Engineer: The site on this DUF961 domain-containing protein from Vagococcus allomyrinae mixes hydrophobic strand residues with polar loops and acidic side chains. How does an antibody Fv cover the oily parts while satisfying the polar ones?

The target sequence: MLTVQDITFTDDMILNGGKFILVKLVPTYQVDDNETEQRVGTTATVALTGHQLEKIDVLIDEQLSCASFNELELPEVYFIAFKGGFSFEEGEHVFHATADHLQVIT

The starting heavy and light chains: VH: EVQLVESGGGLVQPGGSLRLSCAASGYSIRDAQMHWVRQAPGKGLEWVGMIFPKLGLKRFNPNFKDRFTISADTSKNTAYLQMNSLRAEDTAVYYCATAPEEINFPLYWGQGTLVTVSS VL: DIQMTQSPSSLSASVGDRVTITCKSSQSLLSSIIEKNYLAWYQQKPGKAPKLLIYWADKLESGVPSRFSGSGSGTDFTLTISSLQPEDFATYYCQQTLQPPATFGQGTKVEIK

Co-folded model of the target and the binder:
């Protein structure tokens, strides 16, 4: 049976004719099997201009430093290989997104 | 497999107008940046502008933006360069070139089309 | 506008020589966000469209011979041909795409002695 968890959403579907505005960029870590924290990527938080500036997190498969990101810059961005989807967690659908790369629109 | 073919070049009088076409095959022009680059005889490369239809994005060289307009028709997989108020210094070979998202630089180029602005 | 200045304007070299071409930008091409330099190198032969050689300053494009390499960061960039071949007679351009207009350098003509 096809369910919503079987569907991969593209960036076009999420944007609803709007844009991604980068508001936060931080390193992402996960604990490995040896209980050691490992860098797994970078989390970009973007505001969706097509959804009343609601925010989503996108896990990027790149290890960016993030140290010099200026949160007041608010650059427009896009993603390479964006994949959005829902998981069912504790009785609720939770949106998640990944991408291979972040690109800045200039 | 990606191919770009420019057309619409030719001889035009100063003050005239001309529309160049860039017909693409092997990919959808919606999904990549389309750049226009020109080269006057014996001179270097000059960036004219770009369109990225997926994002509704256009960018122009300030020297041309009031006279030149870039558009795309995704149903025909074709980009256009509209040139108005042409001057002798606009004489050049005009290239279209596509820049895939990951690369972000013109990768696949057409053969170019010559525009000559002369009385 | 970001100005791109290449050196030299032309050079002559023999087959087998190591050739170095430099490109200097009027401001840094390094994005602090994505940590990449918005710099590419192109080869152009007479009567033909440019061909992309190097992108993101140091990434070799598919199908380009490994004798070509790019290096540098910020404002100073170098294209190197480790062993010049007869087919490398061409004009070489750098281009920045950090911000519009996406300017090219003036070109470097490489002639085989």
């Amino acid at each position: 049976m096809l369910t919503v968890q079987d569907i991969t959403f593209t960036d076009d579907m999420i944007l609803n004719g709007g844009k991604f505005i980068l508001v936060k960029l931080v390193p992402t870590y996960q604990v490995d099997d040896n209980e050691t924290e490992q860098r797994v990527g970078t989390t970009a938080t973007v505001a969706l201009t097509g959804h009343q500036l609601e925010k989503i997190d996108v896990l990027i498969d790149e290890q960016l430093s993030c140290a010099s990101f200026n949160e007041l810059e608010l650059p427009e961005v896009y993603f390479i290989a964006f994949k959005g989807g829902f998981s069912f967690e504790e009785g609720e659908h939770v949106f998640h997104a990944t991408a291979d790369h972040l690109q800045v629109i200039t | 497999e990606v191919q770009l073919v420019e057309s619409g070049g030719g001889l035009v009088q100063p003050g005239g107008s001309l529309r160049l076409s860039c017909a693409a095959s092997g990919y959808s022009i919606r999904d990549a940046q389309m750049h226009w680059v020109r080269q006057a005889p014996g001179k270097g490369l000059e960036w004219v502008g770009m369109i990225f239809p997926k994002l509704g994005l256009k960018r122009f060289n300030p020297n041309f933006k009031d006279r030149f307009t870039i558009s795309a028709d995704t149903s025909k997989n074709t980009a256009y360069l509209q040139m108005n108020s042409l001057r002798a210094e606009d004489t050049a070979v005009y290239y279209c070139a596509t820049a895939p998202e990951e690369i972000n630089f013109p990768l696949y180029w057409g053969q170019g089309t010559l525009v000559t602005v002369s009385s | 506008d970001i100005q791109m200045t290449q050196s030299p304007s032309s050079l002559s070299a023999s087959v087998g020589d190591r050739v170095t071409i430099t490109c200097k930008s009027s401001q840094s091409l390094l994005s602090s966000i994505i940590e990449k330099n918005y710099l590419a190198w192109y080869q152009q032969k007479p009567g033909k469209a440019p061909k992309l050689l190097i992108y993101w300053a140091d990434k070799l494009e598919s199908g380009v011979p490994s004798r070509f390499s790019g290096s540098g960061s910020g404002t100073d960039f170098t294209l190197t041909i480790s062993s010049l071949q007869p087919e490398d007679f061409a004009t070489y351009y750098c281009q920045q795409t950090l911000q519009p207009p996406a300017t090219f350098g003036q070109g470097t003509k490489v002639e085989i002695k």

Analyst: Every structure and binding outcome here is a prediction, with no experimental affinity data behind it. Numbering is sequential along each chain, not an antibody scheme. Each trial is compared with the parent sequence, the best so far, which changes only when a variant improves on it.

Engineer: Rate tyrosines in place of heavy Phe52 and Glu102, with leucine in place of light Pro100: helps, hurts, or neutral?

Analyst: Hurts, by prediction. Heavy Tyr52 still rests on target Tyr78, and heavy Tyr102 trades target Ile80 for His101. Light Leu100 and heavy Arg59 both let go of target Thr106, which may be the cost.

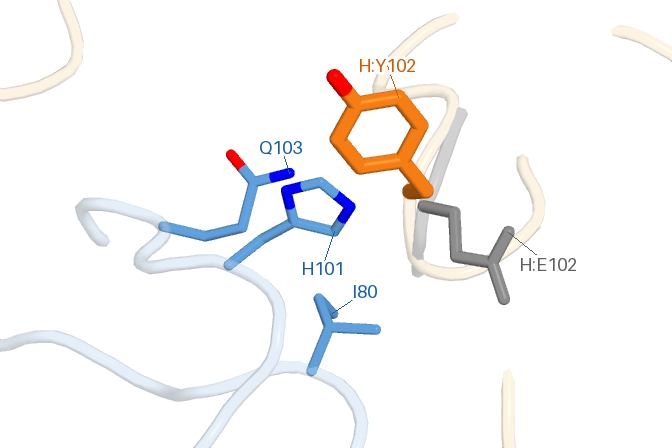
Tyrosine in place of heavy Glu102 near target Ile80, His101 and Gln103, with the old side chain gray, the new orange and the target blue. Each close-up shows one of several predicted models, with close polar atoms joined by dashes; some don't hold up in repeat predictions, and the text doesn't count them.

Engineer: Is histidine in place of heavy Phe52, with tryptophan in place of heavy Glu102, worth synthesizing for tighter binding?

Analyst: Yes, binding is predicted to improve. Heavy His52 slips off target Tyr78, but in CDR-H3, tryptophan spans target Ile80 and His101, where glutamate covered only Ile80. A broad ring plausibly suits that surface better than a carboxylate. Light Tyr38 also gains a hydrogen bond to target Gln103. Both substitutions enter the parent sequence.

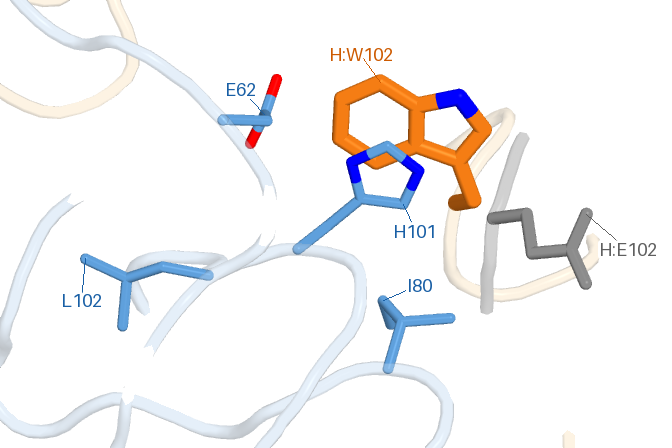
Tryptophan in place of heavy Glu102 near target Ile80 and His101.

Engineer: Do asparagine in place of heavy Arg30, proline in place of heavy Leu57 and lysine in place of heavy Arg59 weaken or strengthen association?

Analyst: They greatly weaken predicted association, leaving no reliable pose. The original residues supplied a salt bridge to target Asp12, packing against Ile105 and a hydrogen bond to the Thr106 backbone. Any of these could matter.

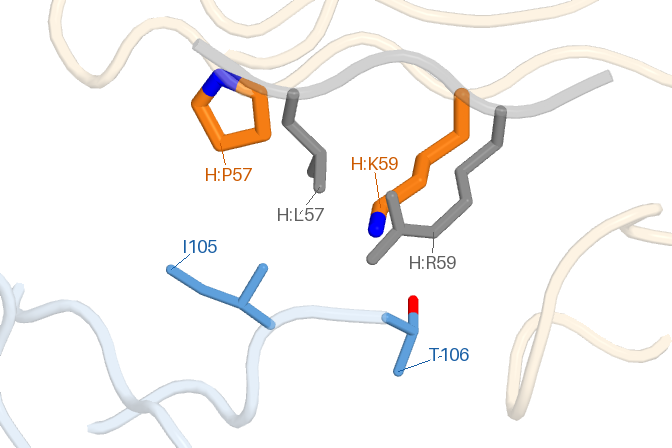
Proline in place of heavy Leu57 and lysine in place of heavy Arg59, near target Ile105 and Thr106.

Engineer: Histidine in place of heavy Leu55, with tyrosine in place of light Gln99, would impair recognition. True?

Analyst: Not true; predicted recognition stays about steady. Heavy His55 keeps target Tyr78 but gives up Ile105, while light Tyr99 settles against target Thr106, which glutamine only grazed. Gains and losses may cancel, and neither substitution is kept.

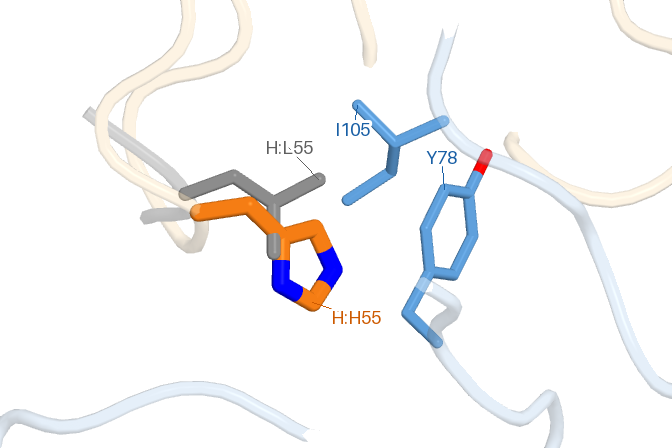
Histidine in place of heavy Leu55 near target Tyr78 and Ile105.

Engineer: How do you rate lysine in place of heavy Glu101, with phenylalanines in place of heavy Trp102 and light Tyr38?

Analyst: The predictions say it hurts. Heavy Phe102 keeps tryptophan's partners and adds a backbone hydrogen bond to target Gln103. But heavy Lys101 loses target Tyr78, and light Phe38 lacks the hydroxyl that bonded to Gln103.

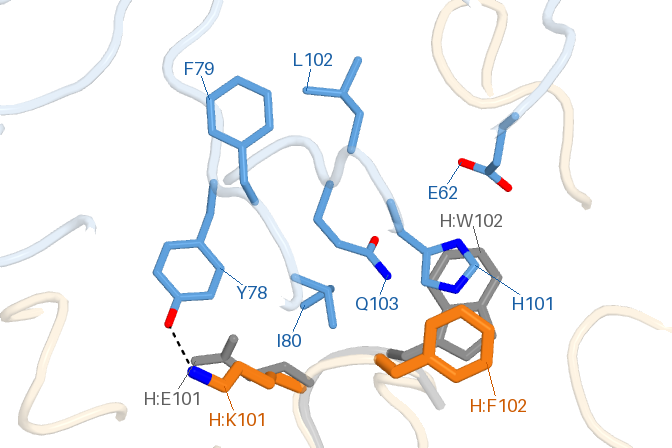
Lysine in place of heavy Glu101 and phenylalanine in place of heavy Trp102, near target Tyr78, Ile80 and His101.

Engineer: Is methionine in place of heavy Glu101, with tyrosine in place of light Glu35, worth making?

Analyst: No, it is predicted to bind far worse, with no trustworthy pose. Heavy Glu101 lay against target Tyr78 and Ile80. Light Glu35, in CDR-L1, hydrogen-bonded to target Ser65's side chain and backbone, a grip a bulky ring may struggle to copy.

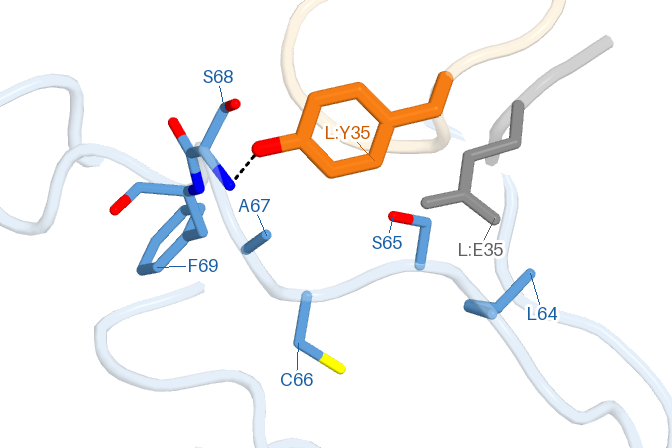
Tyrosine in place of light Glu35 beside the target loop from Leu64 to Phe69.

Engineer: What happens to association with histidine in place of heavy Leu55, valine in place of heavy Asn104 and tyrosine in place of light Gln99?

Analyst: It strengthens in the predictions. Heavy Val104 nestles against target Gln103, which asparagine merely brushed, and the backbones of heavy Glu101 and Trp102 gain hydrogen bonds to target Tyr78 and Gln103. The other two substitutions were neutral as a pair, so valine makes the difference here, perhaps by seating CDR-H3. All three join the parent sequence.

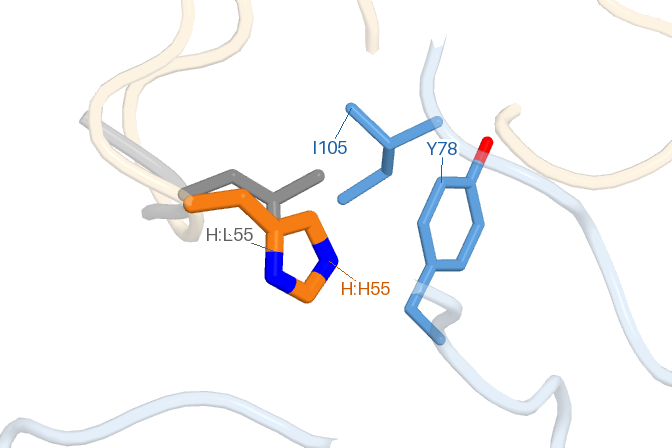
Histidine in place of heavy Leu55 beside target Tyr78 and Ile105.

Engineer: Leucine in place of heavy His55, with threonine in place of light Ile34, would impair recognition. True?

Analyst: Not true; modelled recognition hardly changes. Either residue at heavy 55 meets target Tyr78. Threonine loosens isoleucine's hold on target Leu102, Gln103 and Val104, but light Ile33 reaches Leu102 and light Lys36 pairs with target Glu62, possibly compensating. The parent sequence stays.

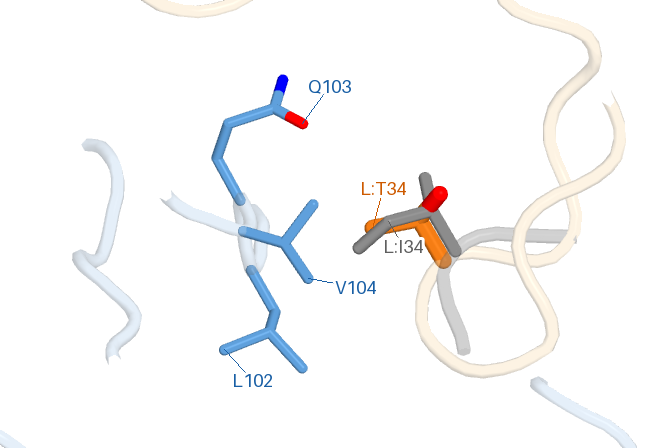
Threonine in place of light Ile34 near target Leu102, Gln103 and Val104.

Engineer: Rate lysine in place of heavy His52, asparagine in place of heavy Glu101 and valine in place of light Ile34.

Analyst: That hurts predicted binding badly. Heavy Lys52 only skims target Tyr78, heavy Asn101 loses target Ile80, and light Val34 loosens from target Leu102 through Val104. Thinner packing across the strands is a likely cause.

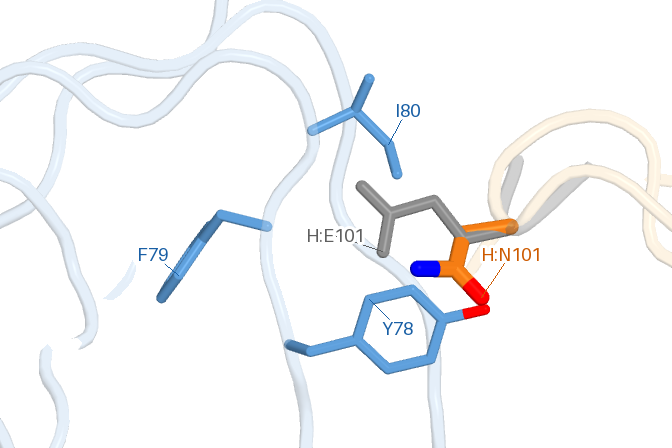
Asparagine in place of heavy Glu101 near target Tyr78 and Ile80.

Engineer: Should I synthesize phenylalanine in place of heavy His52, with glutamate in place of heavy Trp102?

Analyst: No, expect weaker binding from this return to the starting pair. Both rings at heavy 52 touch target Tyr78, whereas glutamate abandons target His101 and heavy Val104 loses target Gln103. That points toward tryptophan without isolating it.

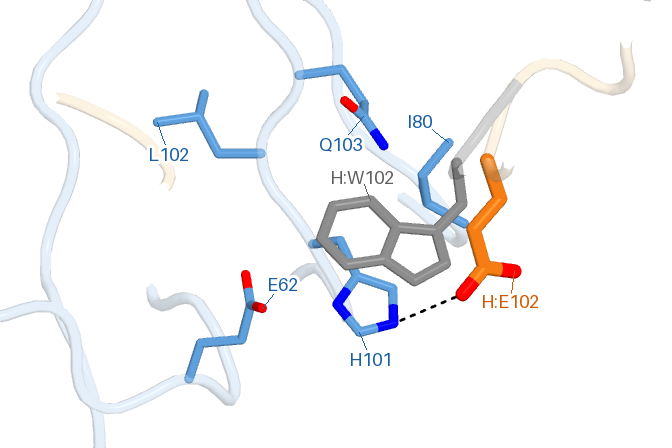
Glutamate in place of heavy Trp102 near target Ile80, His101 and Gln103.

Engineer: Do leucine in place of heavy Trp102, threonine in place of heavy Val104 and tyrosine in place of light Ser32 strengthen or weaken association?

Analyst: They weaken it sharply, as modelled. Heavy Leu102 loses target Ile80 and the backbone bond to Gln103, which heavy Thr104 scarcely reaches. Light Tyr32 gains target Ser68, Phe69 and Glu73, apparently too little to compensate.

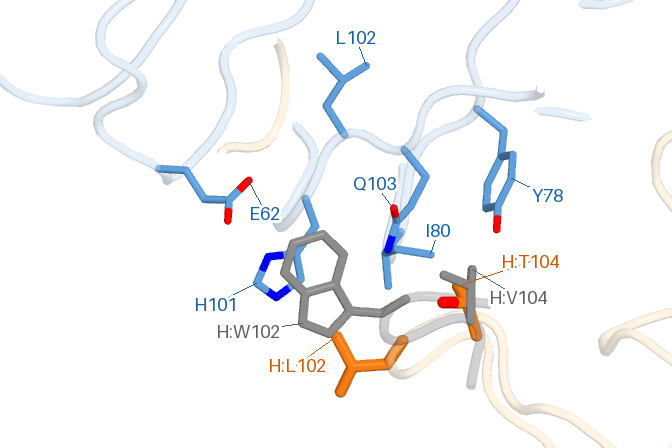
Leucine in place of heavy Trp102 and threonine in place of heavy Val104, near target Ile80, His101 and Gln103.

Engineer: Glutamate in place of heavy Arg30, with proline in place of heavy Glu101, would impair recognition. True?

Analyst: True, predicted recognition is severely impaired. The charge reversal removes the salt bridge to target Asp12 and may repel it. Proline keeps the backbone bond to target Tyr78 but stops packing against Tyr78 and Ile80.

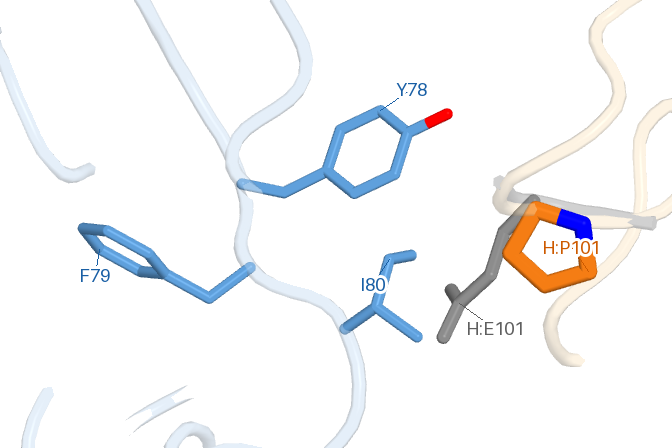
Proline in place of heavy Glu101 near target Tyr78 and Ile80.

Engineer: Does leucine in place of heavy Trp102, with alanine in place of heavy Val104, help or hurt?

Analyst: It hurts greatly in the predictions. Leucine again holds only target His101, and alanine falls away from target Gln103. Heavy Glu101 also loses its backbone bond to target Tyr78, suggesting that these loop positions support one another.

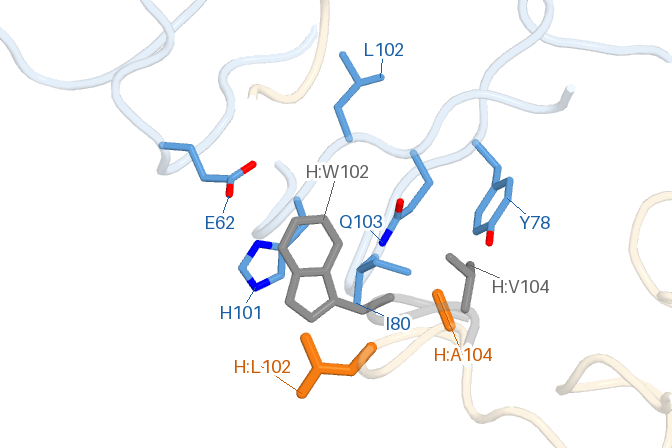
Leucine in place of heavy Trp102 and alanine in place of heavy Val104, near target Ile80, His101 and Gln103.

Engineer: Are aspartate in place of heavy Glu101, tyrosine in place of heavy Trp102 and serine in place of light Tyr38 worth making together?

Analyst: No, predicted binding is worse. Aspartate keeps its packing but loses the backbone bond to target Tyr78, tyrosine misses target Ile80, and serine appears too short to reach target Gln103.

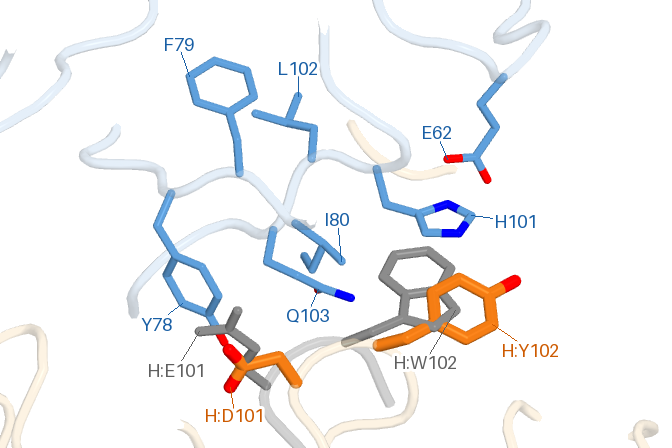
Aspartate in place of heavy Glu101 and tyrosine in place of heavy Trp102, near target Tyr78, Ile80 and His101.

Engineer: Do tyrosines in place of heavy Glu101 and Trp102 weaken or strengthen association?

Analyst: Computed association is much weaker. Heavy Tyr101 preserves glutamate's contacts, while heavy Tyr102 keeps target Ile80 but loses His101 and the Gln103 bond. The contacts hardly explain so large a drop.

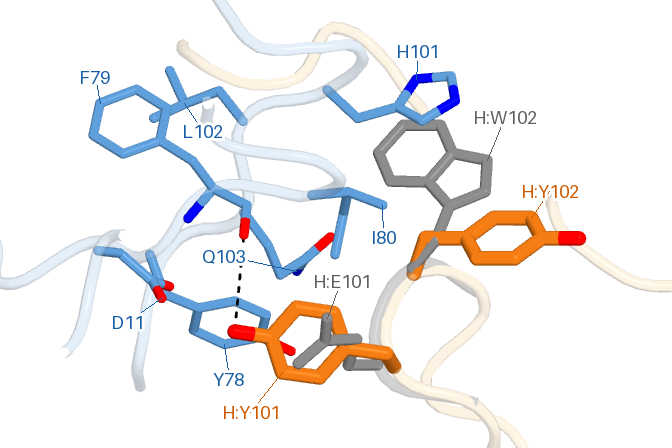
Tyrosines in place of heavy Glu101 and Trp102, near target Tyr78, Ile80, His101 and Gln103.

Engineer: Tyrosine in place of heavy Lys54, with proline in place of heavy Val104, would impair recognition. True?

Analyst: True, and heavily, by prediction. In CDR-H2, tyrosine swaps a salt bridge to target Asp11 for a hydrogen bond and packing, and heavy Arg30 loses its bridge to target Asp12. Proline leaves target Gln103 and may distort CDR-H3.

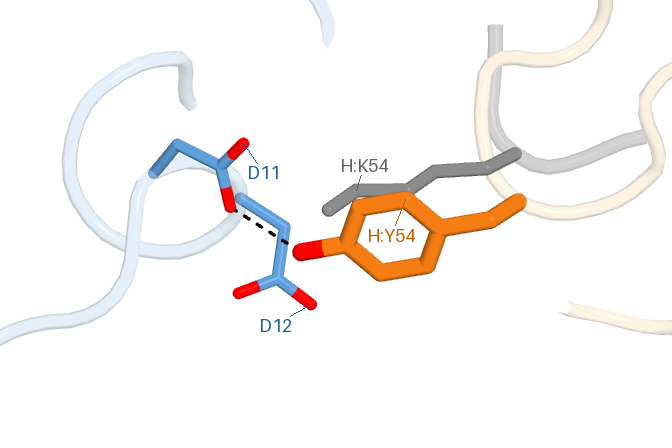
Tyrosine in place of heavy Lys54 near target Asp11 and Asp12.

Engineer: Rate aspartate in place of heavy Lys54, with glutamine in place of light Tyr99.

Analyst: It hurts predicted binding severely, and no dependable pose emerges. Tyrosine rested on target Thr106, but earlier designs docked with glutamine there. Suspicion therefore falls on putting an acid where lysine paired with target Asp11.

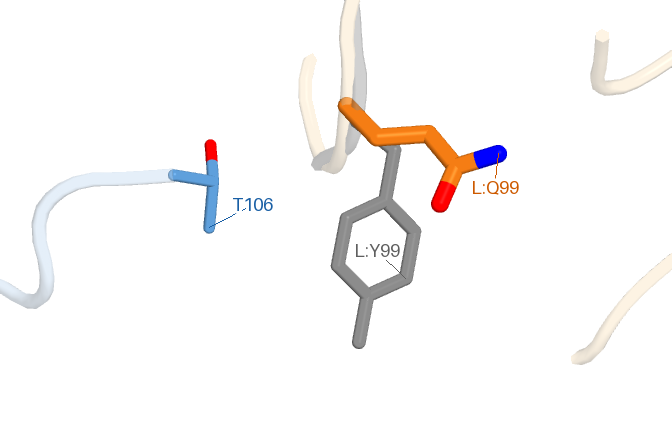
Glutamine in place of light Tyr99 near target Thr106, with the variant laid onto the earlier design's pose.

Engineer: Would you synthesize aspartate in place of heavy Glu101, valine in place of light Lys36 and phenylalanine in place of light Leu98?

Analyst: No, it is expected to bind far worse. Aspartate still engages target Tyr78 and Ile80, light Phe98 keeps the backbone bond to target Thr106, and valine loses only a faint touch on target Glu62. Heavy His52 and Trp102 slip off Tyr78 and Ile80 respectively, but the cause is unclear.

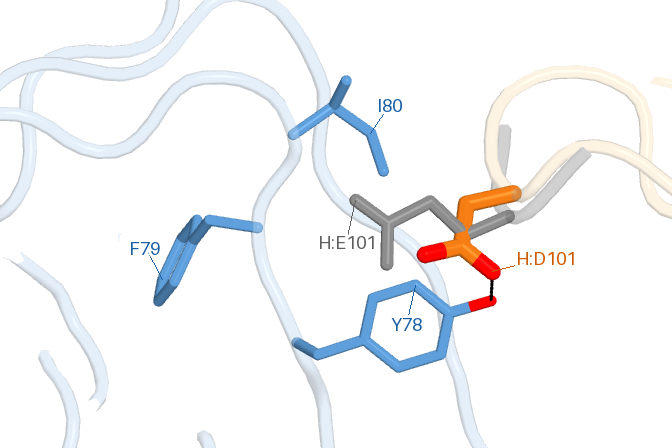
Aspartate in place of heavy Glu101 beside target Tyr78 and Ile80.

Engineer: Which design comes out best?

Analyst: The one carrying heavy His52, His55, Trp102 and Val104 with light Tyr99. It has a confidently modelled interface and is predicted to bind far better than the start.

Its sequences: VH: EVQLVESGGGLVQPGGSLRLSCAASGYSIRDAQMHWVRQAPGKGLEWVGMIHPKHGLKRFNPNFKDRFTISADTSKNTAYLQMNSLRAEDTAVYYCATAPEWIVFPLYWGQGTLVTVSS VL: DIQMTQSPSSLSASVGDRVTITCKSSQSLLSSIIEKNYLAWYQQKPGKAPKLLIYWADKLESGVPSRFSGSGSGTDFTLTISSLQPEDFATYYCQQTLYPPATFGQGTKVEIK

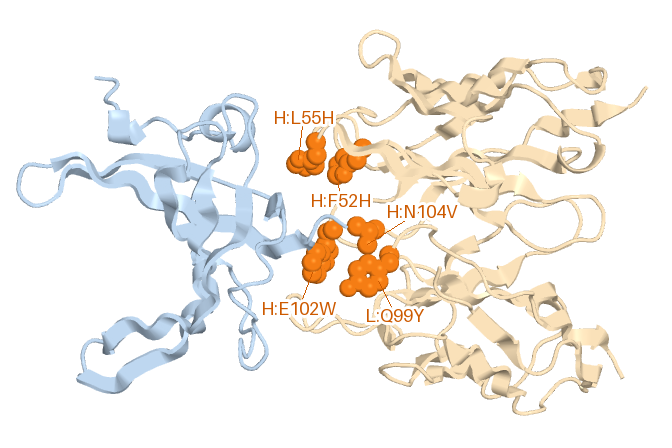
The whole final complex, with the target pale blue, the binder pale orange and side chains that differ from the start as orange spheres.

Engineer: So what does this target want?

Analyst: The predictions favor a closely fitted CDR-H3: heavy Glu101 against target Tyr78 and Ile80, a broad tryptophan at heavy 102 across Ile80 and His101, and a compact valine at heavy 104 on Gln103. Around it, they favor positive heavy Arg30 and Lys54 facing target Asp12 and Asp11, light Glu35 and Tyr38 hydrogen-bonding to target Ser65 and Gln103, and retained contacts with target Ile105 and Thr106. Heavy 55 appears to accept leucine or histidine.

They disfavor acids facing the target's aspartates, smaller side chains at heavy 102, and replacing heavy Glu101 or Val104. Those substitutions always came with others, so each individual preference remains an inference.